Substitutions in a minibinder against a clostridial DGC domain-containing protein

The target was a DGC domain-containing protein from Clostridia.

Target sequence: MSKVVVIPCSGMGKVYGLIAREAALKVVRELKKNEAETKCLAYLVTGDEEIKNYMQGKKCITIDGCPKMCAAKNAKEAGAEVIEELKSIEFAKEKRAMKPGTATNLNEEGWEVVDYIADKIVEIIDNLEVK

Starting binder sequence: GKEKYVKGIKDKDGNAYIILVDKDGKEIIVKKISKSYRKELEKLPGEDQDEAQMKLEKIVFKELEKRGFSEEFYESVEEIFMKLVLQ

Backbone model:
């Protein structure tokens, strides 16, 4: 089975974007390094034909940190099969982590949200293997 | 009054600069990103690209904060990275 592509929003200057990017990194580097990969949203947005061709038909999980939903929109435009569209702020609300830090430095609450999102993504990936 | 802002430029050698412009029009270079570094960045796996971007952001935002540029300028920095640095 090809790798699932986990795409966080660029989220620059927004704490929920930082949370999304840290969660994606944890999944790709630690939790599911053989089953998941990421593509940098910045290079996907620039319209590189090779990256768009690579994304065609890929199963993709997006994590957006703001209402613009840039990761989900760009993954779909590239032709990926977006199987889950996650919103990092919704996970923060579930953990009641209302002050997760700053856009450049997560505190303990912020890291709890990162871990929570990462675990959810692992669950999604594991369920694909059963199906 | 005069407005302060953030801009990005490339020089003739392809090096990218992030520049703060204060209300008097004075320009302060807060980050130079060489052409060779940007070319190396393009070749990295996505997770390494994302991590490199996050480190550069932290540096630039510290410089903004140090010089009294509020969070309202963060979107301008994002646009510079997307259009200039990460291409």
């Amino acid at each position: 089975m090809s790798k699932v592509v986990v795409i966080p929003c660029s989220g620059m200057g927004k704490v929920y974007g930082l949370i999304a990017r840290e969660a994606a990194l944890k999944v790709v580097r630690e939790l599911k390094k053989n089953e998941a990969e990421t593509k940098c949203l910045a290079y996907l947005v620039t319209g590189d034909e090779e990256i768009k061709n690579y994304m065609q038909g890929k199963k993709c999980i997006t994590i957006d940190g703001c209402p613009k939903m840039c990761a989900a929109k760009n993954a779909k435009e590239a032709g990926a099969e977006v199987i889950e569209e996650l919103k990092s702020i919704e996970f923060a609300k579930e953990k009641r982590a209302m002050k997760p830090g700053t856009a450049t430095n997560l505190n303990e609450e912020g890291w709890e949200v990162v871990d929570y999102i990462a675990d959810k993504i692992v669950e999604i990936i594991d369920n694909l293997e059963v199906k | 009054g005069k407005e302060k802002y953030v801009k990005g430029i490339k020089d003739k050698d392809g090096n990218a600069y992030i520049i703060l412009v204060d209300k008097d029009g004075k320009e302060i270079i807060v980050k130079k990103i060489s052409k060779s570094y940007r070319k190396e960045l393009e070749k990295l796996p996505g997770e390494d690209q994302d991590e490199a971007q996050m480190k550069l952001e932290k540096i630039v935002f510290k410089e903004l904060e140090k010089r009294g540029f509020s969070e309202e300028f963060y979107e301008s920095v994002e646009e510079i990275f997307m259009k200039l640095v990460l291409q």

Every structure and outcome here reflects a computed view of the interface, and none was measured at the bench.

The first mutant, Asp50→Ile in the binder's second helix, had far higher predicted affinity than the start. The aspartate had rested against target Cys40 alone, whereas isoleucine also reached Pro8, Arg21, Leu25 and Thr38. That largely nonpolar pocket probably suited a branched hydrocarbon much better than a carboxylate, which is costly to strip of water. This mutant became the current lead.

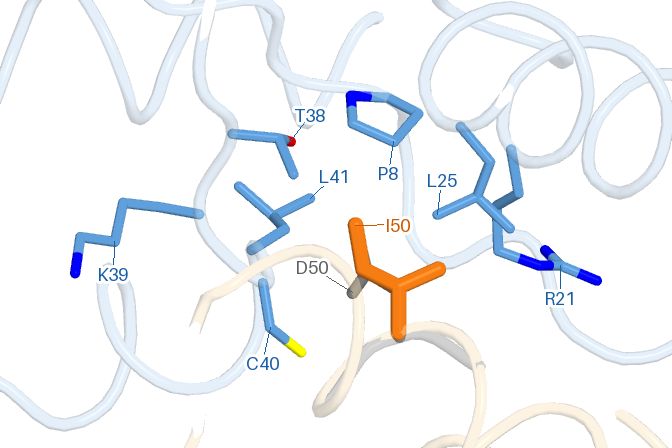
Binder Asp50→Ile, with the old side chain in gray, the new one in orange, and target residues including Pro8, Arg21, Leu25, Thr38 and Cys40 in blue. Each close-up shows one of several predicted models, with close polar atoms joined by dashes; the description keeps to bonds found in a majority of the models.

With Gly46→Lys, also in helix 2, predicted affinity fell sharply. Glycine had only grazed the target loop at Thr38, Lys39 and Cys40, and the mutant could not be placed reliably on the target. A long cation beside target Lys39 may have been unfavorable, but there was no trustworthy structure to check. Glycine stayed.

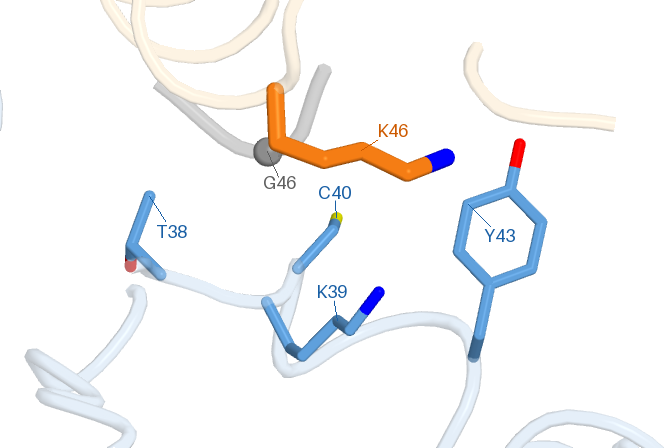
Binder Gly46→Lys beside target Thr38, Lys39, Cys40 and Tyr43.

Glu78→Lys in helix 3 was predicted to be tolerated, with no gain, and was not kept. Lysine still leaned on target Met12 but gave up the glutamate's hydrogen bond to Ser10 and salt bridge to Lys14. Binder Glu75 also lost its bridge to target Lys68, so these polar links apparently contributed little on balance.

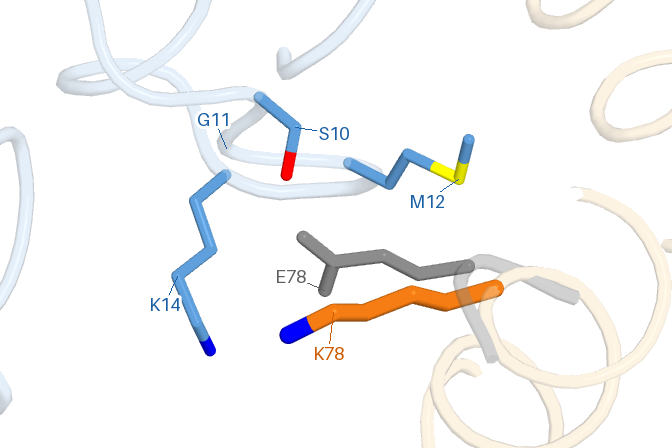
Binder Glu78→Lys with target Ser10, Met12 and Lys14.

Glu75→Asp, a turn away, left predicted affinity essentially unchanged. The shorter acid paired with target Lys14 in place of Lys68, trading one salt bridge for another, and the current lead stood.

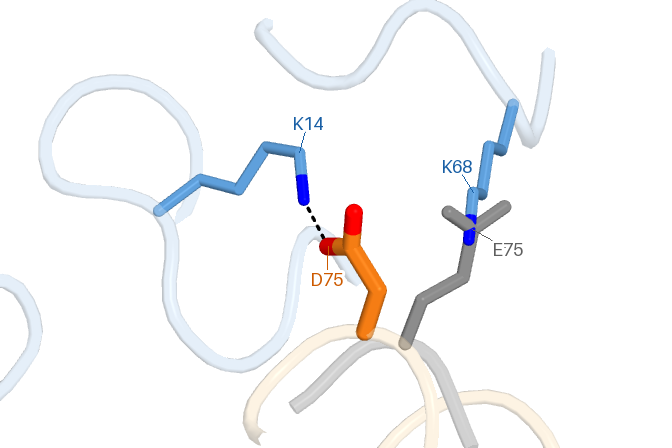
Binder Glu75→Asp with target Lys14 and Lys68.

Predicted affinity rose with Glu42→Asp in helix 1. Glutamate had simply lain against target Tyr43, while aspartate kept that contact and added hydrogen bonding to the tyrosine, including through backbone. Binder Arg38 also settled against Tyr43, and binder Glu51 and Met54 gained packing with target Arg29 and Glu22, respectively, although the links from binder Gln53 to target Met12 and binder Glu75 to target Lys68 lapsed. The shorter side chain may have let the helix seat better. Asp42 joined Ile50 in the current lead.

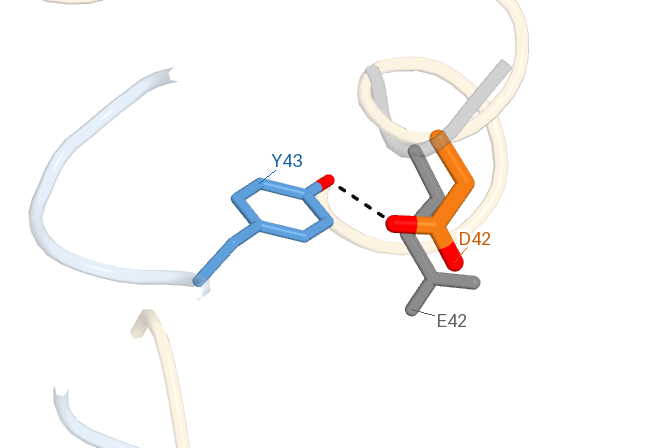
Binder Glu42→Asp next to target Tyr43.

Gly46→Leu was far inferior by the score and was dropped. Where glycine had brushed target Thr38 and Lys39, leucine yielded no dependable model of the complex. Since leucine is neutral, positive charge could not be the whole difficulty at this position.

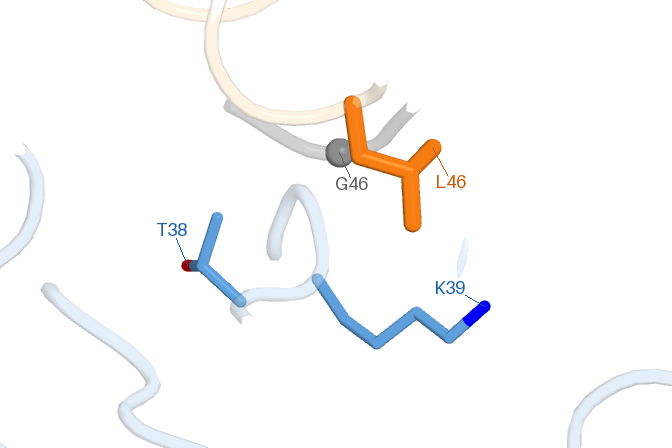
Binder Gly46→Leu near target Thr38 and Lys39.

Asp42→Lys was about level with the current lead by the score, so aspartate remained. Lysine lay against target Tyr43 without the hydrogen bonds, and binder Arg38 left that ring as binder Leu86 met it. Neither those bonds nor the short side chain could therefore fully explain the earlier gain over glutamate.

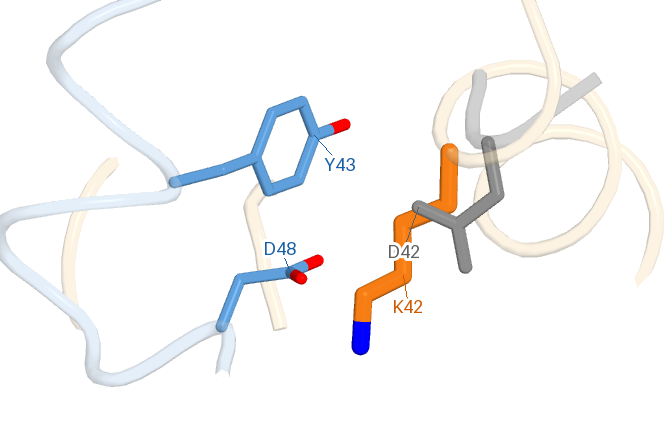
Binder Asp42→Lys with target Tyr43 and Asp48.

Leu41→Val in helix 1 was predicted to be damaging and was set aside. Both side chains made only glancing contact with target Tyr43, so the local contacts did not explain the result. Farther off, binder Glu51 lost its packing against target Arg29 and binder Glu78 its hydrogen bond to target Ser10. Valine, a poorer helix former, may have disturbed the binder's own fold.

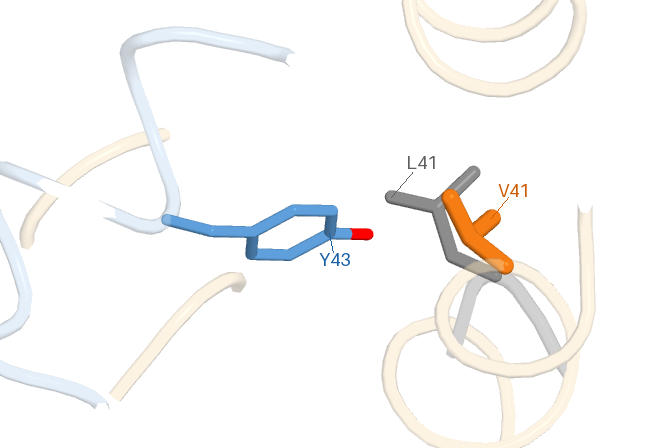
Binder Leu41→Val beside target Tyr43.

Lys58→Leu in helix 2 made no real difference to predicted affinity and was not retained. Either residue rested on target Thr104, suggesting that this contact used the hydrocarbon part of lysine and had little need of its charge.

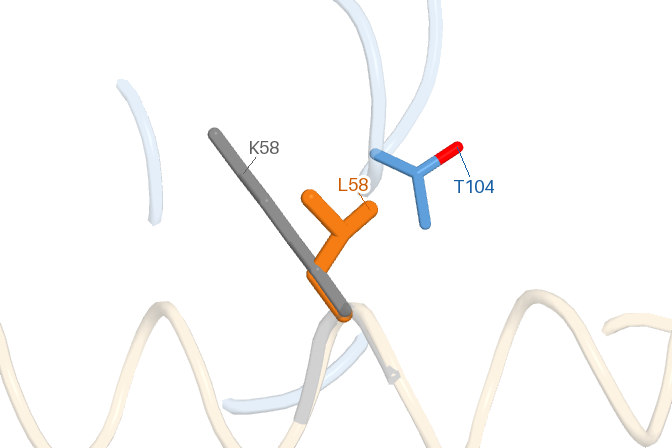
Binder Lys58→Leu with target Thr104.

Predicted affinity also held steady with Glu47→Asp, near the start of helix 2. Glutamate had lain across target Val28 and Arg29, whereas aspartate let go of Val28 and formed a salt bridge with Arg29. Binder Glu51 stopped packing against that arginine. The gains and losses plausibly cancelled, and glutamate stayed.

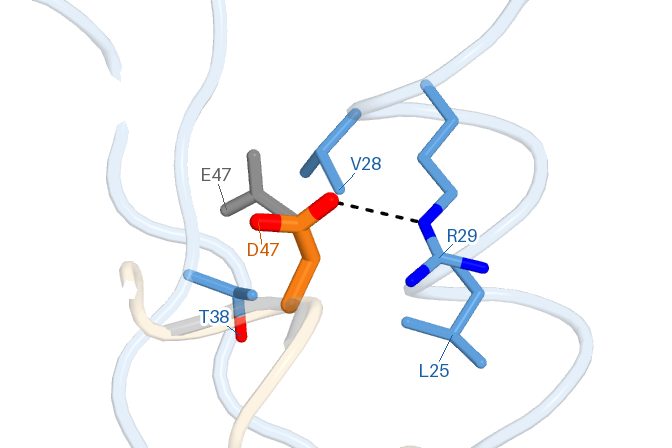
Binder Glu47→Asp among target Leu25, Val28, Arg29 and Thr38.

Leu86→Phe, at the end of helix 3, was predicted to be advantageous. In the current lead, leucine had reached only target Ala42, but the phenyl ring spanned Ala42, Tyr43 and Thr46. A broader nonpolar side chain probably covered this face of the target helix more completely. Phe86 was carried forward with Asp42 and Ile50.

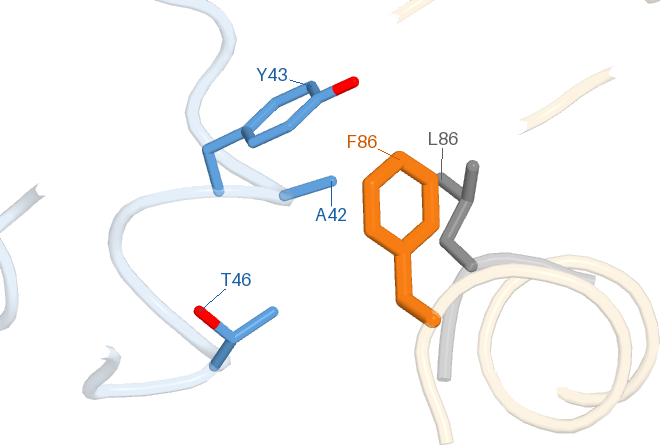
Binder Leu86→Phe with target Ala42, Tyr43 and Thr46.

Arg38→Met in helix 1 lowered predicted affinity. Arginine had lain against target Tyr43 and formed a salt bridge with target Asp48, while methionine found no lasting partner. Binder Leu41 also lost its packing and Asp42 its backbone hydrogen bond with target Tyr43, and binder Phe86 came off target Thr46. The whole patch seemed to loosen despite new contacts from helix 2, and arginine was kept.

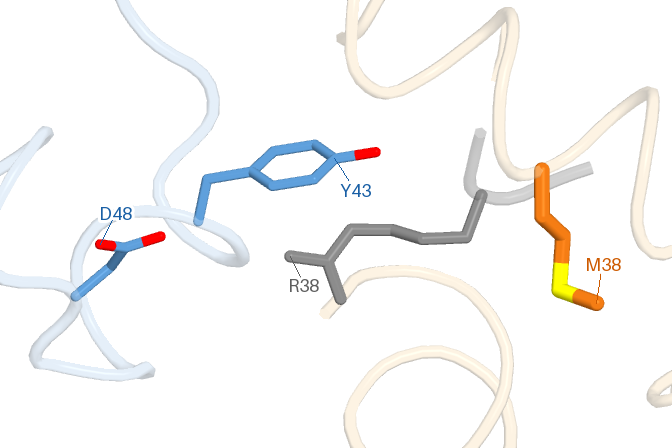
Binder Arg38→Met near target Tyr43 and Asp48.

Val77→Leu in helix 3 was neither superior nor inferior by the score. The larger side chain still only skimmed target Met12. Binder Glu57 gained a hydrogen bond to the backbone of target Gly13, while binder Arg38 lost hold of target Tyr43 and Asp48. The current lead was unchanged.

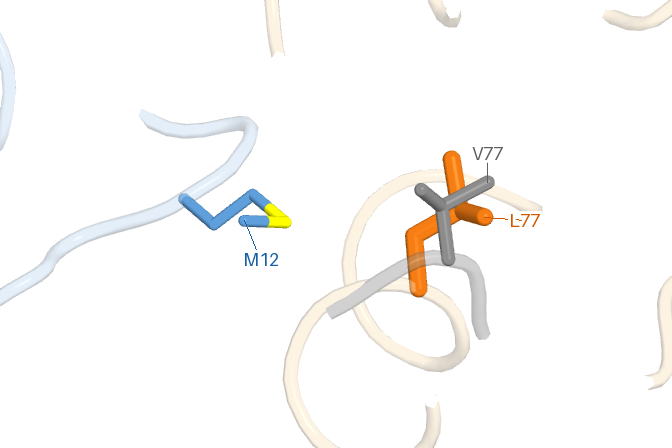
Binder Val77→Leu beside target Met12.

The charge reversal Glu57→Arg in helix 2 was predicted to be tolerated, though without benefit, and was not adopted. The salt bridge to target Arg21 disappeared while packing against target Met12 persisted. As at binder position 78, covering the methionine may have mattered more than the sign of the charge.

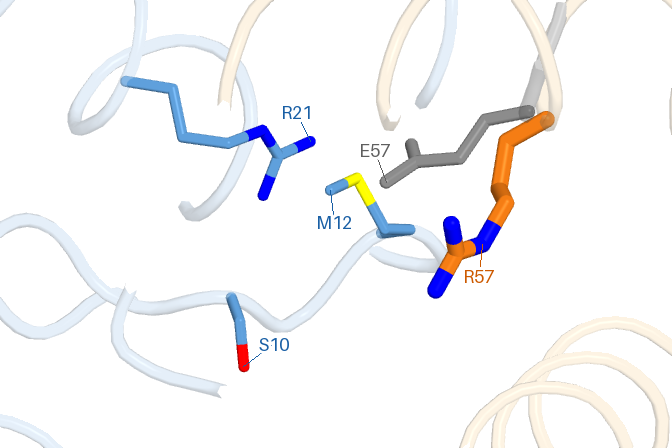
Binder Glu57→Arg with target Ser10, Met12 and Arg21.

Arg38→Ile was inferior to the current lead by the score and was discarded. Like methionine, isoleucine replaced neither of the arginine's contacts with target Tyr43 and Asp48, and the tyrosine also lost packing from binder Leu41 and hydrogen bonding from binder Asp42. Both results suggested that a nonpolar side chain was a poor stand-in for arginine's reach and charge.

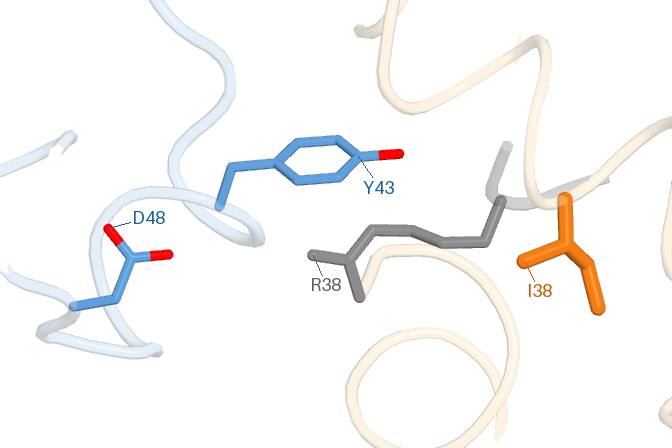
Binder Arg38→Ile near target Tyr43 and Asp48.

Glu47→Asp came up again, now with Phe86 present, and predicted affinity once more stayed about the same. Aspartate exchanged packing against target Val28 and a backbone hydrogen bond with Arg29 for a salt bridge to that arginine. Binder Arg38 lost its target contacts here too, so their loss alone did not account for the cost of replacing it. Glu47 remained.

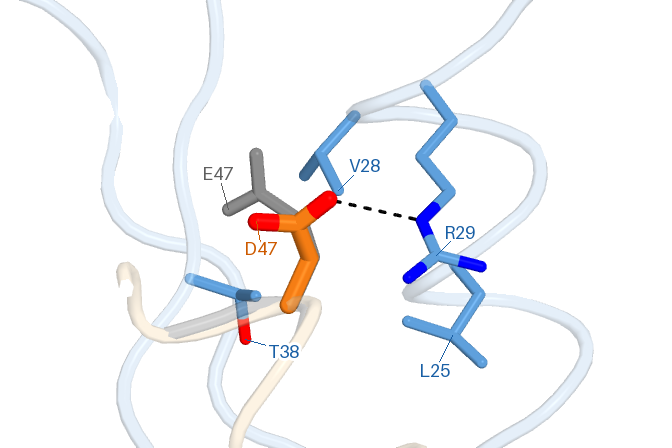
Binder Glu47→Asp with target Leu25, Val28, Arg29 and Thr38.

Predicted affinity fell with Gln49→Ala in helix 2. Glutamine had pressed against target Tyr43, but alanine scarcely reached it or Cys40, and binder Arg38 and Leu41 also came away from the ring. New hydrogen bonds from binder Gln53 and Glu57 to the target backbone at Ser10 and Gly13 apparently did not make up for the less enclosed tyrosine. Glutamine was retained.

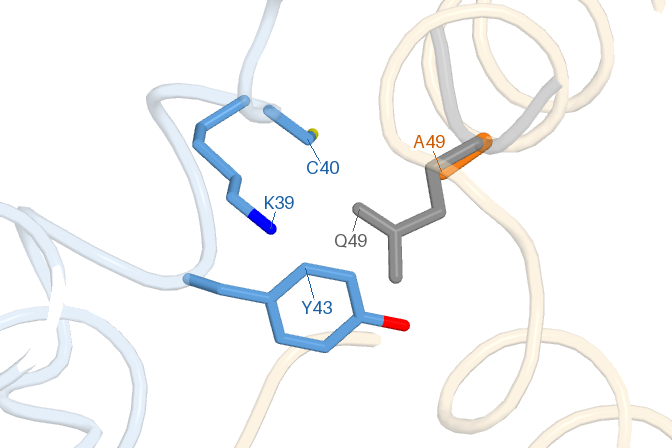
Binder Gln49→Ala beside target Lys39, Cys40 and Tyr43.

Gly46→His was predicted to be tolerated, matching the current lead without replacing it. In place of glycine's faint contacts, histidine nestled against target Thr38, Lys39, Tyr43 and Ile51 and hydrogen bonded to the backbone of Cys40. Binder Gln49 gained a hydrogen bond to target Tyr43, while binder Arg38, Leu41 and Asp42 each lost a contact with it. There was thus room for a side chain, at least in this background, and a flat, polar ring perhaps paid for its bulk as lysine and leucine could not.

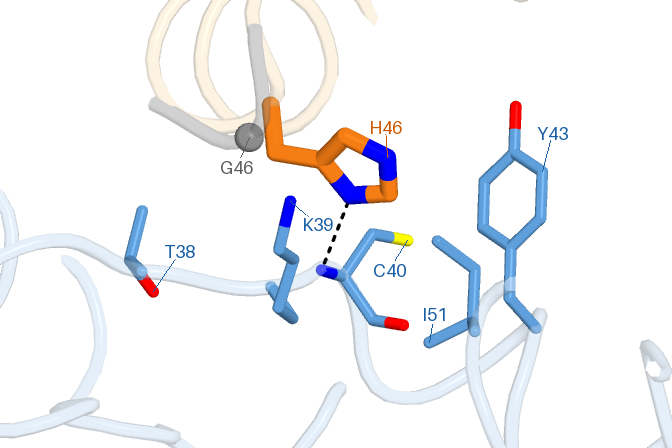
Binder Gly46→His among target Thr38, Lys39, Cys40, Tyr43 and Ile51.

Gln53→Lys in helix 2 gave lower predicted affinity and was not kept. Glutamine had hardly touched target Cys40, whereas lysine hydrogen bonded to the backbone of target Ser10 and met Ala42. However, binder Arg38 and Leu41 left target Tyr43, and the bridge to target Asp48 broke. Lysine may have shifted the binder unfavorably, though similar losses in tolerated mutants left the cause uncertain.

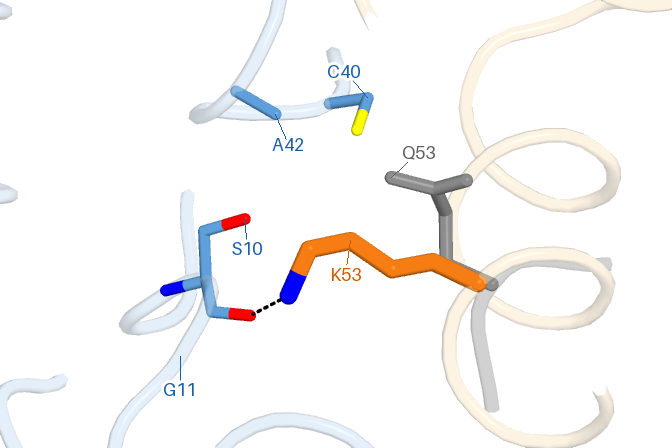
Binder Gln53→Lys with target Ser10, Gly11, Cys40 and Ala42.

The best design of the series combined Glu42→Asp, Asp50→Ile and Leu86→Phe. Its predicted affinity was far higher than that of the start, and its interface was modelled with confidence.

Final binder sequence: GKEKYVKGIKDKDGNAYIILVDKDGKEIIVKKISKSYRKELDKLPGEDQIEAQMKLEKIVFKELEKRGFSEEFYESVEEIFMKLVFQ

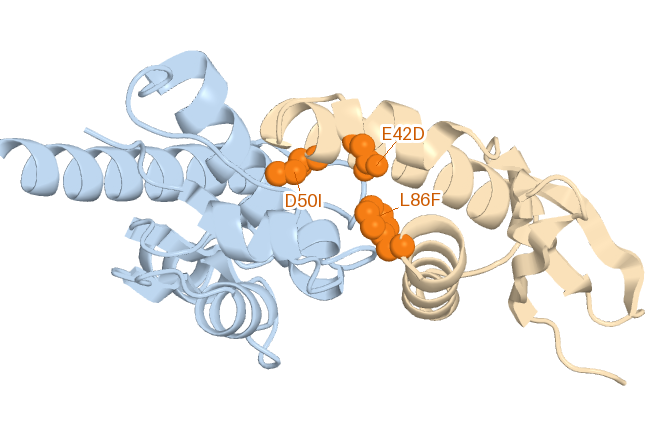
The final complex, with the target in pale blue, the binder in pale orange, and the side chains from Glu42→Asp, Asp50→Ile and Leu86→Phe as orange spheres.

For this target, the predictions favored above all a hydrophobic side chain such as isoleucine at binder position 50, in the pocket lined by target Pro8, Arg21, Leu25, Thr38 and Cys40. They also favored surrounding target Tyr43, with the binder supplying an aromatic ring at 86, arginine at 38, leucine at 41 and glutamine at 49. At binder position 42, aspartate was preferred to glutamate, although lysine did about as well as aspartate. Binder Met54, Phe61, Tyr74, Phe81 and Met82 provided further packing, with Phe61 and Phe81 on target Met12, but were never varied.

The predictions were largely indifferent to the substitutions tried at binder positions 47, 57, 58, 75, 77 and 78, even those that reversed a charge. They strongly disfavored aspartate at 50 and lysine or leucine at 46, where glycine or histidine served, and they also weighed against methionine or isoleucine at 38, valine at 41, alanine at 49 and lysine at 53.